A nanobody against a bacterial DUF4258 domain-containing protein

The starting design was a nanobody that lay against the helices, strands and loops of a bacterial DUF4258 domain-containing protein, mainly through its CDR2 and CDR3. Every structure and binding outcome described here was computed, and none was measured. Residues are numbered sequentially along each chain, without an antibody numbering scheme.

Target sequence: MKPTVDGERIRAAVRQGRLQWHQHALERCLERGISREEIVDVLVKGEIIEVYGQDKPYPSCLMLYVAREVLHVIAALDDDAGICHVITAYRPDLEHFEPGFRKRRK

Starting design: QVQLVQSGGGLVQAGGSLRLSCAASVRLDNNYELGWYRQAPGKQRELVADIPKHGITLYADSGKGRFTISRDNAKNTVYLQMNRLKPEDTAVYYCHAAHSFSSGLGAWGQGTQVTVSS

Computed backbone of the complex, before any changes:
Amino acid sequence: MKPTVDGERIRAAVRQGRLQWHQHALERCLERGISREEIVDVLVKGEIIEVYGQDKPYPSCLMLYVAREVLHVIAALDDDAGICHVITAYRPDLEHFEPGFRKRRK
Amino acid sequence: QVQLVQSGGGLVQAGGSLRLSCAASVRLDNNYELGWYRQAPGKQRELVADIPKHGITLYADSGKGRFTISRDNAKNTVYLQMNRLKPEDTAVYYCHAAHSFSSGLGAWGQGTQVTVSS
């Protein structure tokens, strides 16, 4: 069964320069000291760890990338237009996630 | 149109606790980003805590470890629990809700004064 959000389509959107930065995401980058380049690394090199197929108007996902720091990015995919929307980014913590930052604590 | 009505707040001694409430006129699902901001006299409005779309609870350094943002979906209400309050926490507090794809408009609550005396 085909997933509603596909990592290869996210990467394709980024390669084609079809990346849309929402104002809220830009504000959070500034406040949290997360660069746009770090977010792009998550989109290109990262792993989808949760999928929100019922999100409107576009399905979205939570992506993880581990470099010097661990980052989570929430992205939405307008698959028809081939546009990846950056919704927000943050550094996960062990209060909310198990070690490895892929599985939420209960 | 989303309307946010705040309650709670007031005067409290340093070291005390308060819980702020923010009730929404519509259902707030996981597609909304929710936040609490504050503005002290002569300062810019600053983020205190938020819950990104599908995210976790996140906190500015000023309140980390003392403040807790939460939501009650059954009541369409967002809360800010503030513990071990300091005089520096004195400000007008505002709740905010926004949908990522709604024409750039979020909704703001009316504001509530929190005053922490020494």
């Amino acid at each position: 069964m085909k997933p509603t959000v596909d990592g290869e389509r996210i990467r394709a959107a980024v390669r084609q320069g079809r990346l849309q930065w929402h104002q809220h995401a830009l504000e959070r980058c500034l406040e949290r000291g997360i660069s746009r380049e770090e977010i792009v690394d998550v989109l290109v090199k990262g792993e989808i760890i949760e999928v929100y197929g019922q999100d409107k108007p576009y399905p979205s996902c939570l992506m993880l990338y581990v470099a010097r720091e661990v980052l989570h990015v929430i992205a939405a995919l307008d698959d028809d237009a081939g546009i990846c929307h950056v919704i927000t980014a943050y550094r996960p913590d062990l209060e909310h996630f198990e070690p490895g930052f892929r599985k939420r604590r209960k | 149109q989303v309307q946010l009505v705040q309650s709670g707040g007031g005067l409290v001694q340093a070291g005390g606790s308060l819980r702020l409430s923010c009730a929404a006129s519509v259902r707030l699902d996981n597609n909304y980003e929710l936040g609490w901001y504050r503005q002290a006299p002569g300062k810019q409005r600053e983020l205190v805590a938020d819950i990104p779309k599908h995210g976790i609870t996140l906190y500015a350094d000023s309140g980390k470890g003392r403040f807790t943002i939460s939501r009650d979906n059954a009541k369409n209400t967002v809360y800010l629990q503030m513990n071990r309050l300091k005089p520096e926490d004195t400000a007008v507090y505002y709740c905010h809700a926004a949908h990522s794809f709604s024409s750039g408009l979020g909704a703001w609550g009316q504001g509530t004064q929190v005053t922490v005396s020494s």

In CDR3, the binder's Phe101 sat among the target's His22, Pro57, Tyr58, Ala76, His85 and Ile87. CDR2 stretched from the target's Asp55 to its Tyr90, His96 and Phe97, and formed a salt bridge with its Arg32. CDR1 and the framework met the target's helical residues His24, Arg28 and Glu31. Each variant was compared with the parent sequence, meaning the best design up to that point.

The variant with lysine 53 to arginine and threonine 57 to leucine looked, in prediction, like a far worse binder than the parent sequence. In CDR2, Lys53 had formed a salt bridge with the target's Asp55 and touched its Ile87, while Thr57 had hydrogen-bonded to its His96. Arginine keeps the charge and leucine lacks the hydroxyl, but no reliable binding arrangement emerged to show what either did.

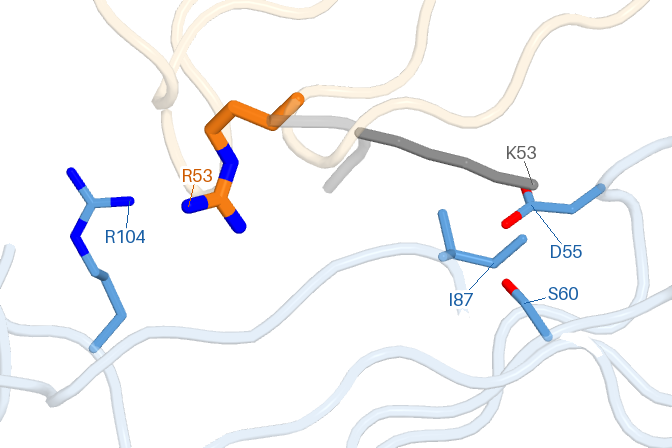
Lysine 53 to arginine near the target's Asp55, Ser60, Ile87 and Arg104, with the old side chain gray, the new one orange and target residues blue. In every panel, a dashed line is a polar contact in that particular model; some don't hold up in repeat predictions, and the text doesn't count them.

Taken together, proline 52 to tyrosine and histidine 54 to methionine were predicted to make binding much weaker. Pro52 had rested on the target's Thr88. His54 had lain against the target's Tyr52 and hydrogen-bonded to its Asp55, with a backbone bond to its Arg104. The variant could not be placed with confidence, so added bulk and lost polarity both remained possible causes.

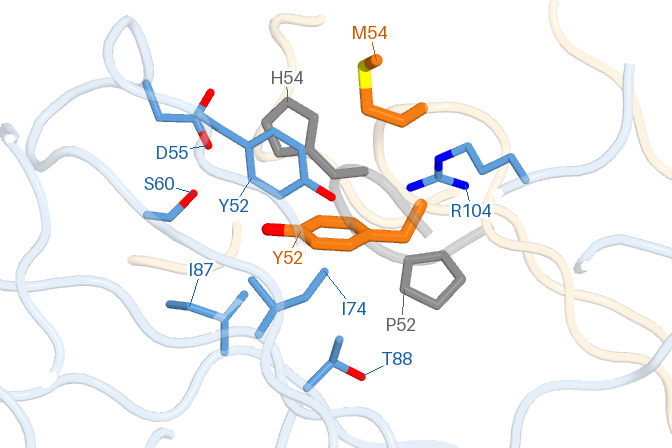
Proline 52 to tyrosine and histidine 54 to methionine near the target's Tyr52, Asp55, Thr88 and Arg104.

With threonine 57 to leucine introduced alone, predicted affinity fell sharply. Again the binder found no dependable placement. This change was therefore enough to unsettle the starting design, perhaps because that interface relied on the hydrogen bond to the target's His96.

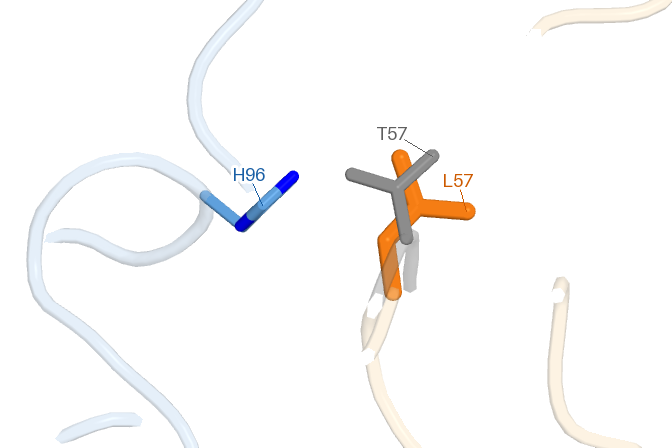
Threonine 57 to leucine beside the target's His96, with the variant laid onto the earlier design's pose.

Where isoleucine 56 to methionine was made, modelled affinity slipped. The longer side chain kept this CDR2 position's contacts with the target's Tyr90, His96 and Phe97, and also reached its Pro92 and Asp93. The wider reach did not explain the decline, though flexible methionine may cost more to hold still than branched isoleucine.

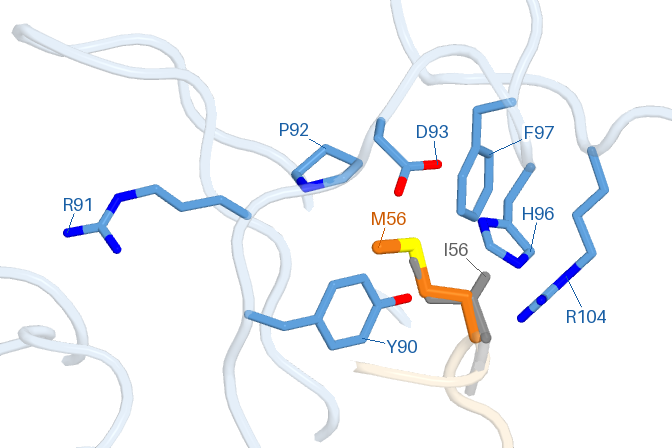
Isoleucine 56 to methionine among the target's Tyr90, Pro92, Asp93, His96 and Phe97.

The variant with phenylalanine 101 to tyrosine and glycine 106 to glutamate was predicted to leave the binder better able to bind. Tyr101 kept the packing of phenylalanine and added a backbone hydrogen bond to the target's His22. Glu106, also in CDR3, brought a like charge near the target's Glu27, where glycine had made no lasting contact. The binder's Asn31 gained a hydrogen bond to the target's Lys56 backbone and its Ala98 met the target's His24, while its Lys53 left the target's Ile87. A better-seated CDR3 was plausible, but neither change could be credited alone. Both entered the parent sequence.

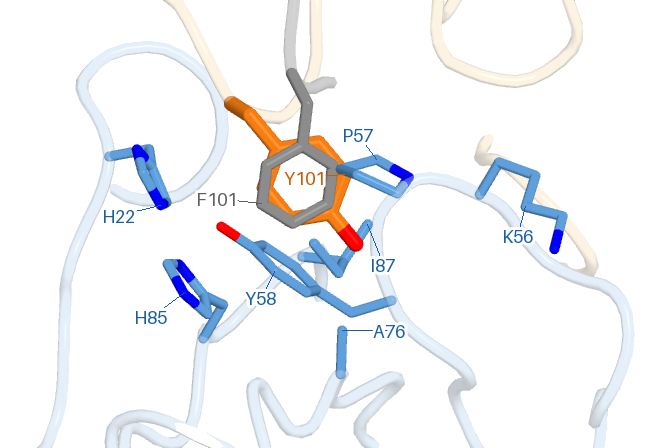
Phenylalanine 101 to tyrosine among the target's His22, Pro57, Tyr58, Ala76, His85 and Ile87.

For the histidine 54 to tyrosine variant, computed affinity held about steady. The new ring preserved the hydrogen bonds to the target's Asp55 and Arg104 and the packing on its Tyr52, while trading packing on Asp55 for the target's Ile74. Either polar aromatic seemed to suit the site, and histidine stayed.

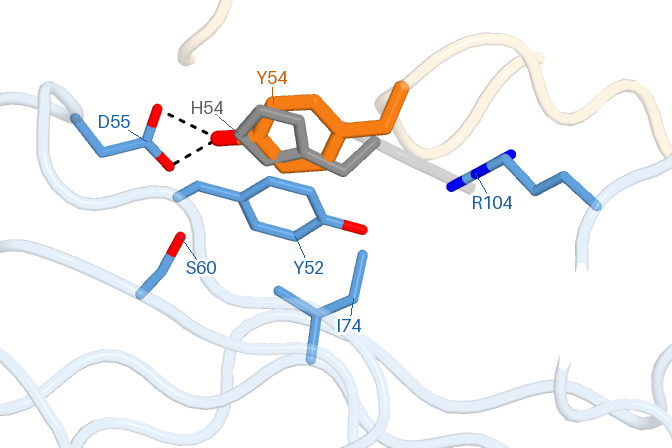
Histidine 54 to tyrosine near the target's Tyr52, Asp55, Ile74 and Arg104.

The variant with tyrosine 101 to tryptophan and serine 103 to isoleucine looked like a worse binder in the model. Tryptophan touched the same pocket residues but lost the backbone bond to the target's His22. Ile103 gave up serine's contact with the target's Gln23, and the binder's Ser100 left the target's Ile87. The bulkier pair may have displaced CDR3.

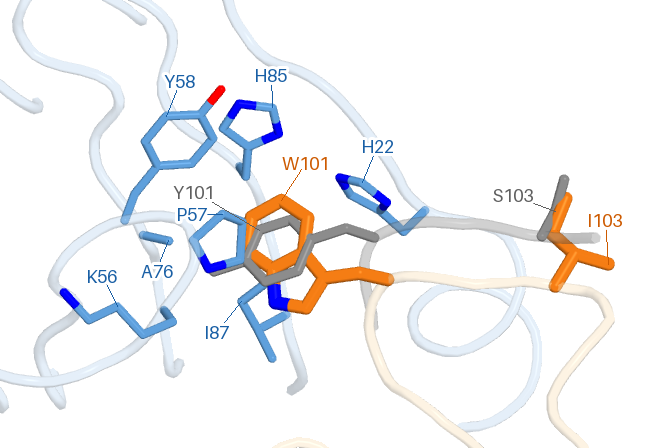
Tyrosine 101 to tryptophan and serine 103 to isoleucine, with the target's His22, Pro57, Tyr58, His85 and Ile87.

Combined, aspartate 50 to valine and leucine 58 to phenylalanine were expected to give a far looser complex. In the parent sequence, Asp50 formed salt bridges with the target's Arg28 and Arg32, and Leu58 lay against its Arg32 and Tyr90. Neither replacement held a contact, the binder shifted, and CDR2 lost its hydrogen bonds to the target's His96 and Arg104. Removing the acid that faced those arginines was a likely contributor.

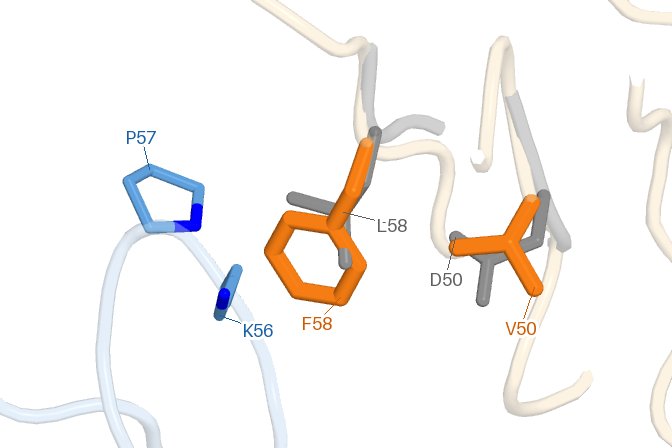
Aspartate 50 to valine and leucine 58 to phenylalanine, with the target's Lys56 and Pro57 and the old binder laid onto the new pose.

With isoleucine 56 to aspartate and leucine 58 to glycine introduced, predicted affinity fell. Asp56 stayed against the target's Tyr90, His96 and Phe97 and gained backbone-mediated hydrogen bonds to its Tyr90 and Asp93, but lay near the like charge of that aspartate. Gly58 lost leucine's packing entirely. Repulsion and lost nonpolar surface may have outweighed the new bonds.

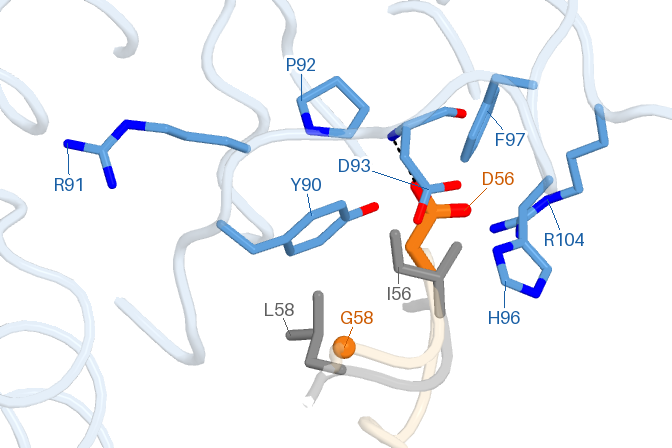
Isoleucine 56 to aspartate and leucine 58 to glycine near the target's Tyr90, Asp93, His96 and Phe97.

Where serine 100 to arginine and tyrosine 101 to phenylalanine were made, computed affinity dropped. Arg100 touched the target's Ile87, as serine had, and found no charged partner. Phe101 remained in the pocket but lost both packing and the backbone bond at the target's His22. Either change could have caused that loss.

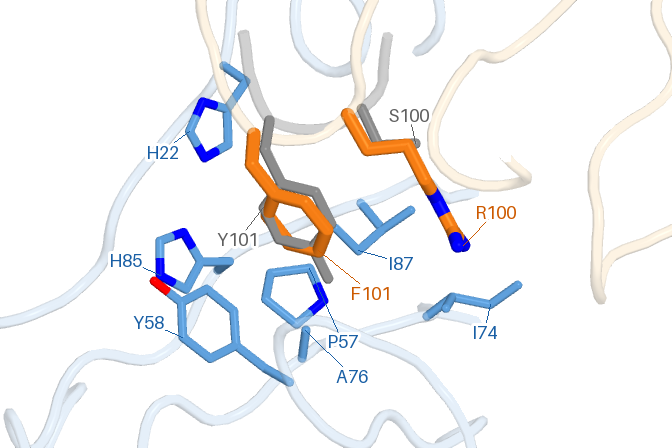
Serine 100 to arginine and tyrosine 101 to phenylalanine near the target's His22, Pro57, Tyr58, His85 and Ile87.

The variant with threonine 57 to leucine and serine 103 to alanine was predicted to leave the binder about as able to bind as before. Leu57 only grazed the target's His96 and Ala103 only brushed its Gln23, while the binder's Lys53 regained the target's Ile87. The same leucine had badly upset the starting design, so the need for Thr57's hydrogen bond apparently depended on the surrounding sequence. Neither change was kept.

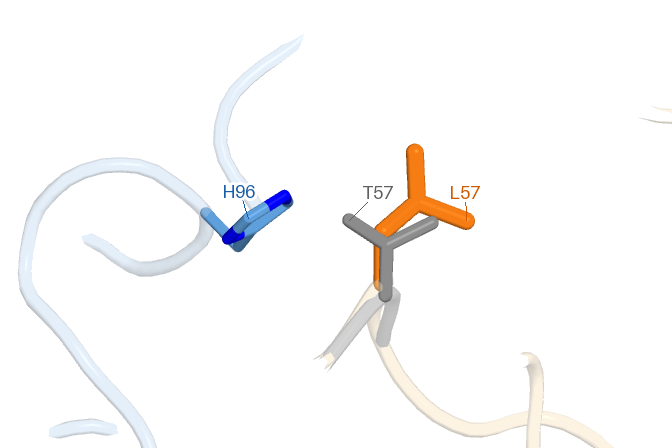
Threonine 57 to leucine beside the target's His96.

For the leucine 58 to phenylalanine variant, predicted affinity declined. The ring still met the target's Arg32 but no longer its Tyr90, suggesting that leucine's shape fitted better between them. The decline was smaller than when Asp50 had also been replaced, which supported a role for that acid.

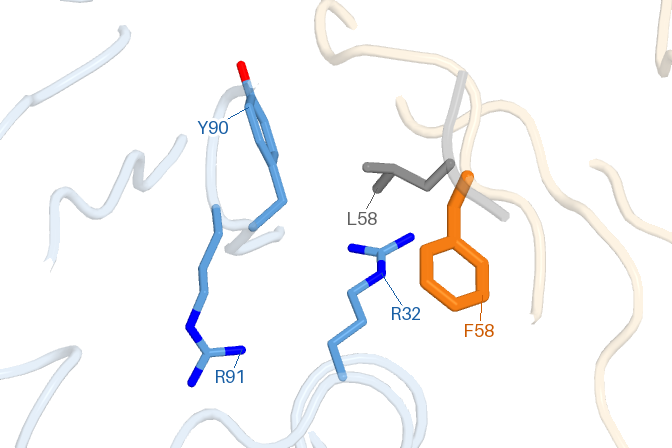
Leucine 58 to phenylalanine near the target's Arg32, Tyr90 and Arg91.

The proline 52 to leucine variant looked like a better binder in the model. Where proline had touched the target's Thr88, leucine lay against its Tyr90. The binder's Glu33 gained packing on the target's Arg28 and a salt bridge with its Arg32, and framework Tyr37 hydrogen-bonded to its Glu31. In exchange, the binder's Ile56 left the target's His96 and Phe97, and its Leu47 left the target's Glu31. Nonpolar packing on the tyrosine, together with this resettling, probably accounted for the gain. Leu52 joined the parent sequence.

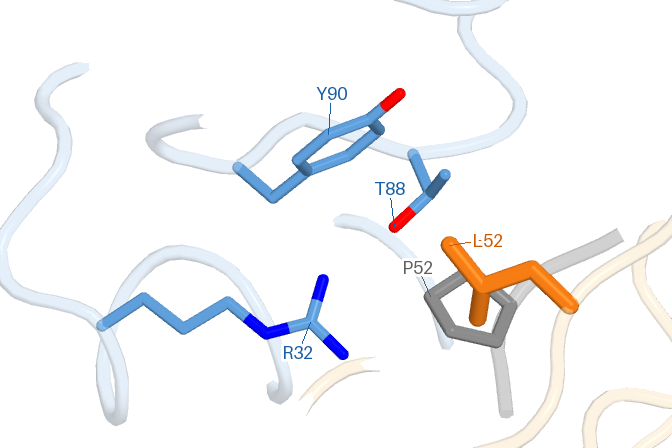
Proline 52 to leucine near the target's Arg32, Thr88 and Tyr90.

Taken as a pair, tyrosine 101 to isoleucine and serine 103 to isoleucine were predicted to bind the target less tightly. Ile101 made a backbone bond to the target's His22 but no longer reached its Tyr58 or His85. Ile103 again lost the target's Gln23, and framework Lys64 lost a salt bridge with the target's Asp93. Both variants carrying Ile103 had declined, so the pocket residue was not necessarily the cause.

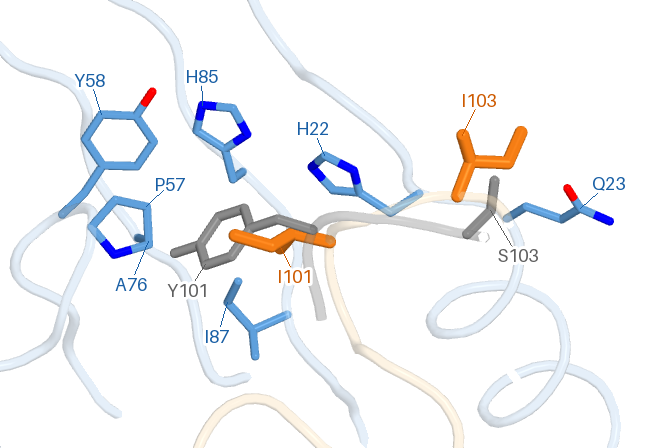
Tyrosine 101 to isoleucine and serine 103 to isoleucine near the target's His22, Gln23, Tyr58 and His85.

With alanine 98 to glycine and glutamate 106 to tyrosine introduced, modelled affinity stayed about level. Gly98 gave up most of alanine's contact with the target's His24. Tyr106 removed the like charge near the target's Glu27 but found no partner. The effects may have been small or may have cancelled, and the parent sequence stood.

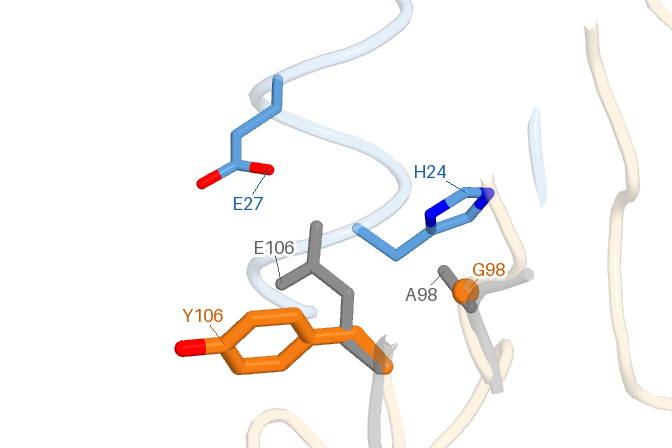
Alanine 98 to glycine and glutamate 106 to tyrosine near the target's His24 and Glu27.

Where serine 100 to threonine and tyrosine 101 to glycine were made, predicted affinity dropped steeply. Thr100 kept the contact with the target's Ile87, but Gly101 retained only a faint touch on its His22. Binder contacts with the target's Gln23, Glu31 and Ile74 also disappeared. Emptying the pocket was the likeliest cause.

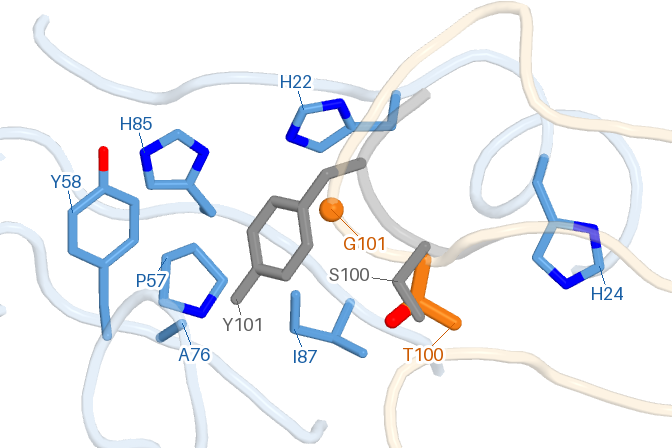
Serine 100 to threonine and tyrosine 101 to glycine, with the target's His22, Pro57, Tyr58, His85 and Ile87.

The tyrosine 101 to leucine variant was expected to leave the binder about equally able to bind. Leucine missed the target's Tyr58 but kept its His22, Pro57, His85 and Ile87, adding a backbone bond to that His22. The pocket thus seemed to need nonpolar bulk without requiring a ring. Tyrosine was retained.

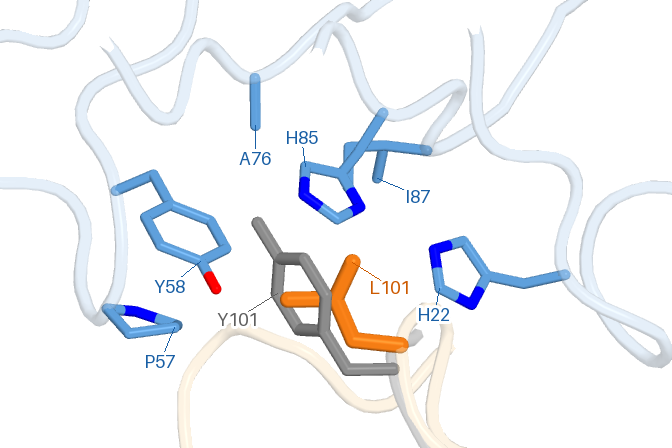
Tyrosine 101 to leucine among the target's His22, Pro57, Tyr58, His85 and Ile87.

For the variant with lysine 53 to isoleucine and glycine 55 to aspartate, predicted affinity improved. Ile53 gave up the salt bridge with the target's Asp55 but kept packing on its Ile74. The binder's new Asp55 only skimmed the target's His96 and Arg104, while its Ile56 gained packing on that arginine. A nonpolar partner for the target's Ile74 and an acid near its Arg104 could each have helped. Both changes were carried forward.

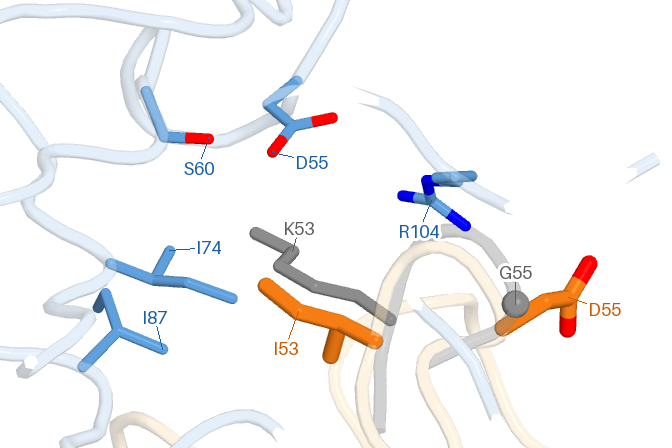
Lysine 53 to isoleucine and glycine 55 to aspartate near the target's Asp55, Ile74, Ile87 and Arg104.

The variant with isoleucine 56 to proline and glutamate 106 to asparagine looked, in prediction, like a far worse binder. Pro56 kept the target's Tyr90 but exchanged its Arg104 for its Phe97, and Asn106 made no lasting contact. The binder's Leu58 left the target's Tyr90, its His54 stopped packing on the target's Asp55, and its Tyr37 lost the bond to the target's Glu31. Since Glu106 had been replaced earlier without evident cost, proline distorting CDR2 was the likelier explanation.

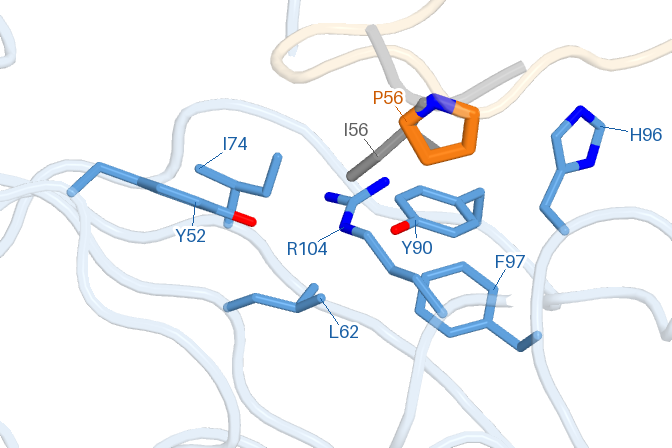
Isoleucine 56 to proline near the target's Tyr90, Phe97 and Arg104.

The best design overall carried Leu52, Ile53, Asp55, Tyr101 and Glu106. It was predicted to bind far better than the starting design, with a confidently modelled interface.

Final design: QVQLVQSGGGLVQAGGSLRLSCAASVRLDNNYELGWYRQAPGKQRELVADILIHDITLYADSGKGRFTISRDNAKNTVYLQMNRLKPEDTAVYYCHAAHSYSSGLEAWGQGTQVTVSS

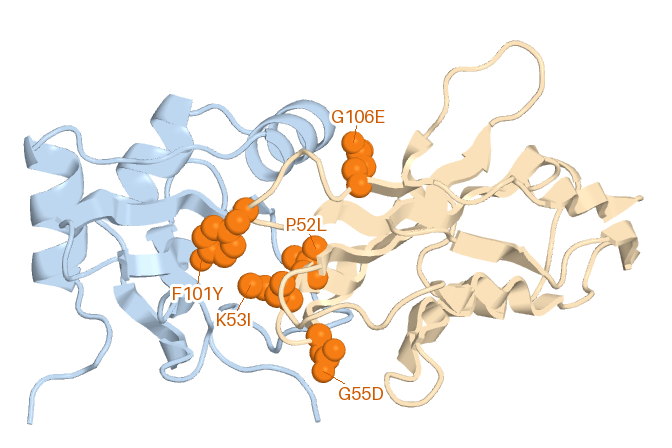
The final complex, with the target pale blue, the binder pale orange and side chains that differ from the start as orange spheres.

The predictions favored a substantial hydrophobic side chain at binder position 101, either tyrosine or leucine, in the pocket around the target's His22, Pro57, His85 and Ile87. In CDR2 they favored aliphatic residues, with Leu52, Ile56 and Leu58 around the target's Tyr90 and Ile53 on its Ile74, the last tested only alongside the binder's Asp55. They also favored a polar aromatic at 54 facing the target's Asp55, and the binder's acidic Glu33 and Asp50 facing the target's Arg32. Thr57 remained the safer partner for the target's His96, and small residues the safer choice at 100 and 103. The predictions argued against methionine at 56 and phenylalanine at 58. With less certainty, because these came in pairs, they argued against glycine at 58 or 101, aspartate or proline at 56, isoleucine at 103, and loss of the acid at 50.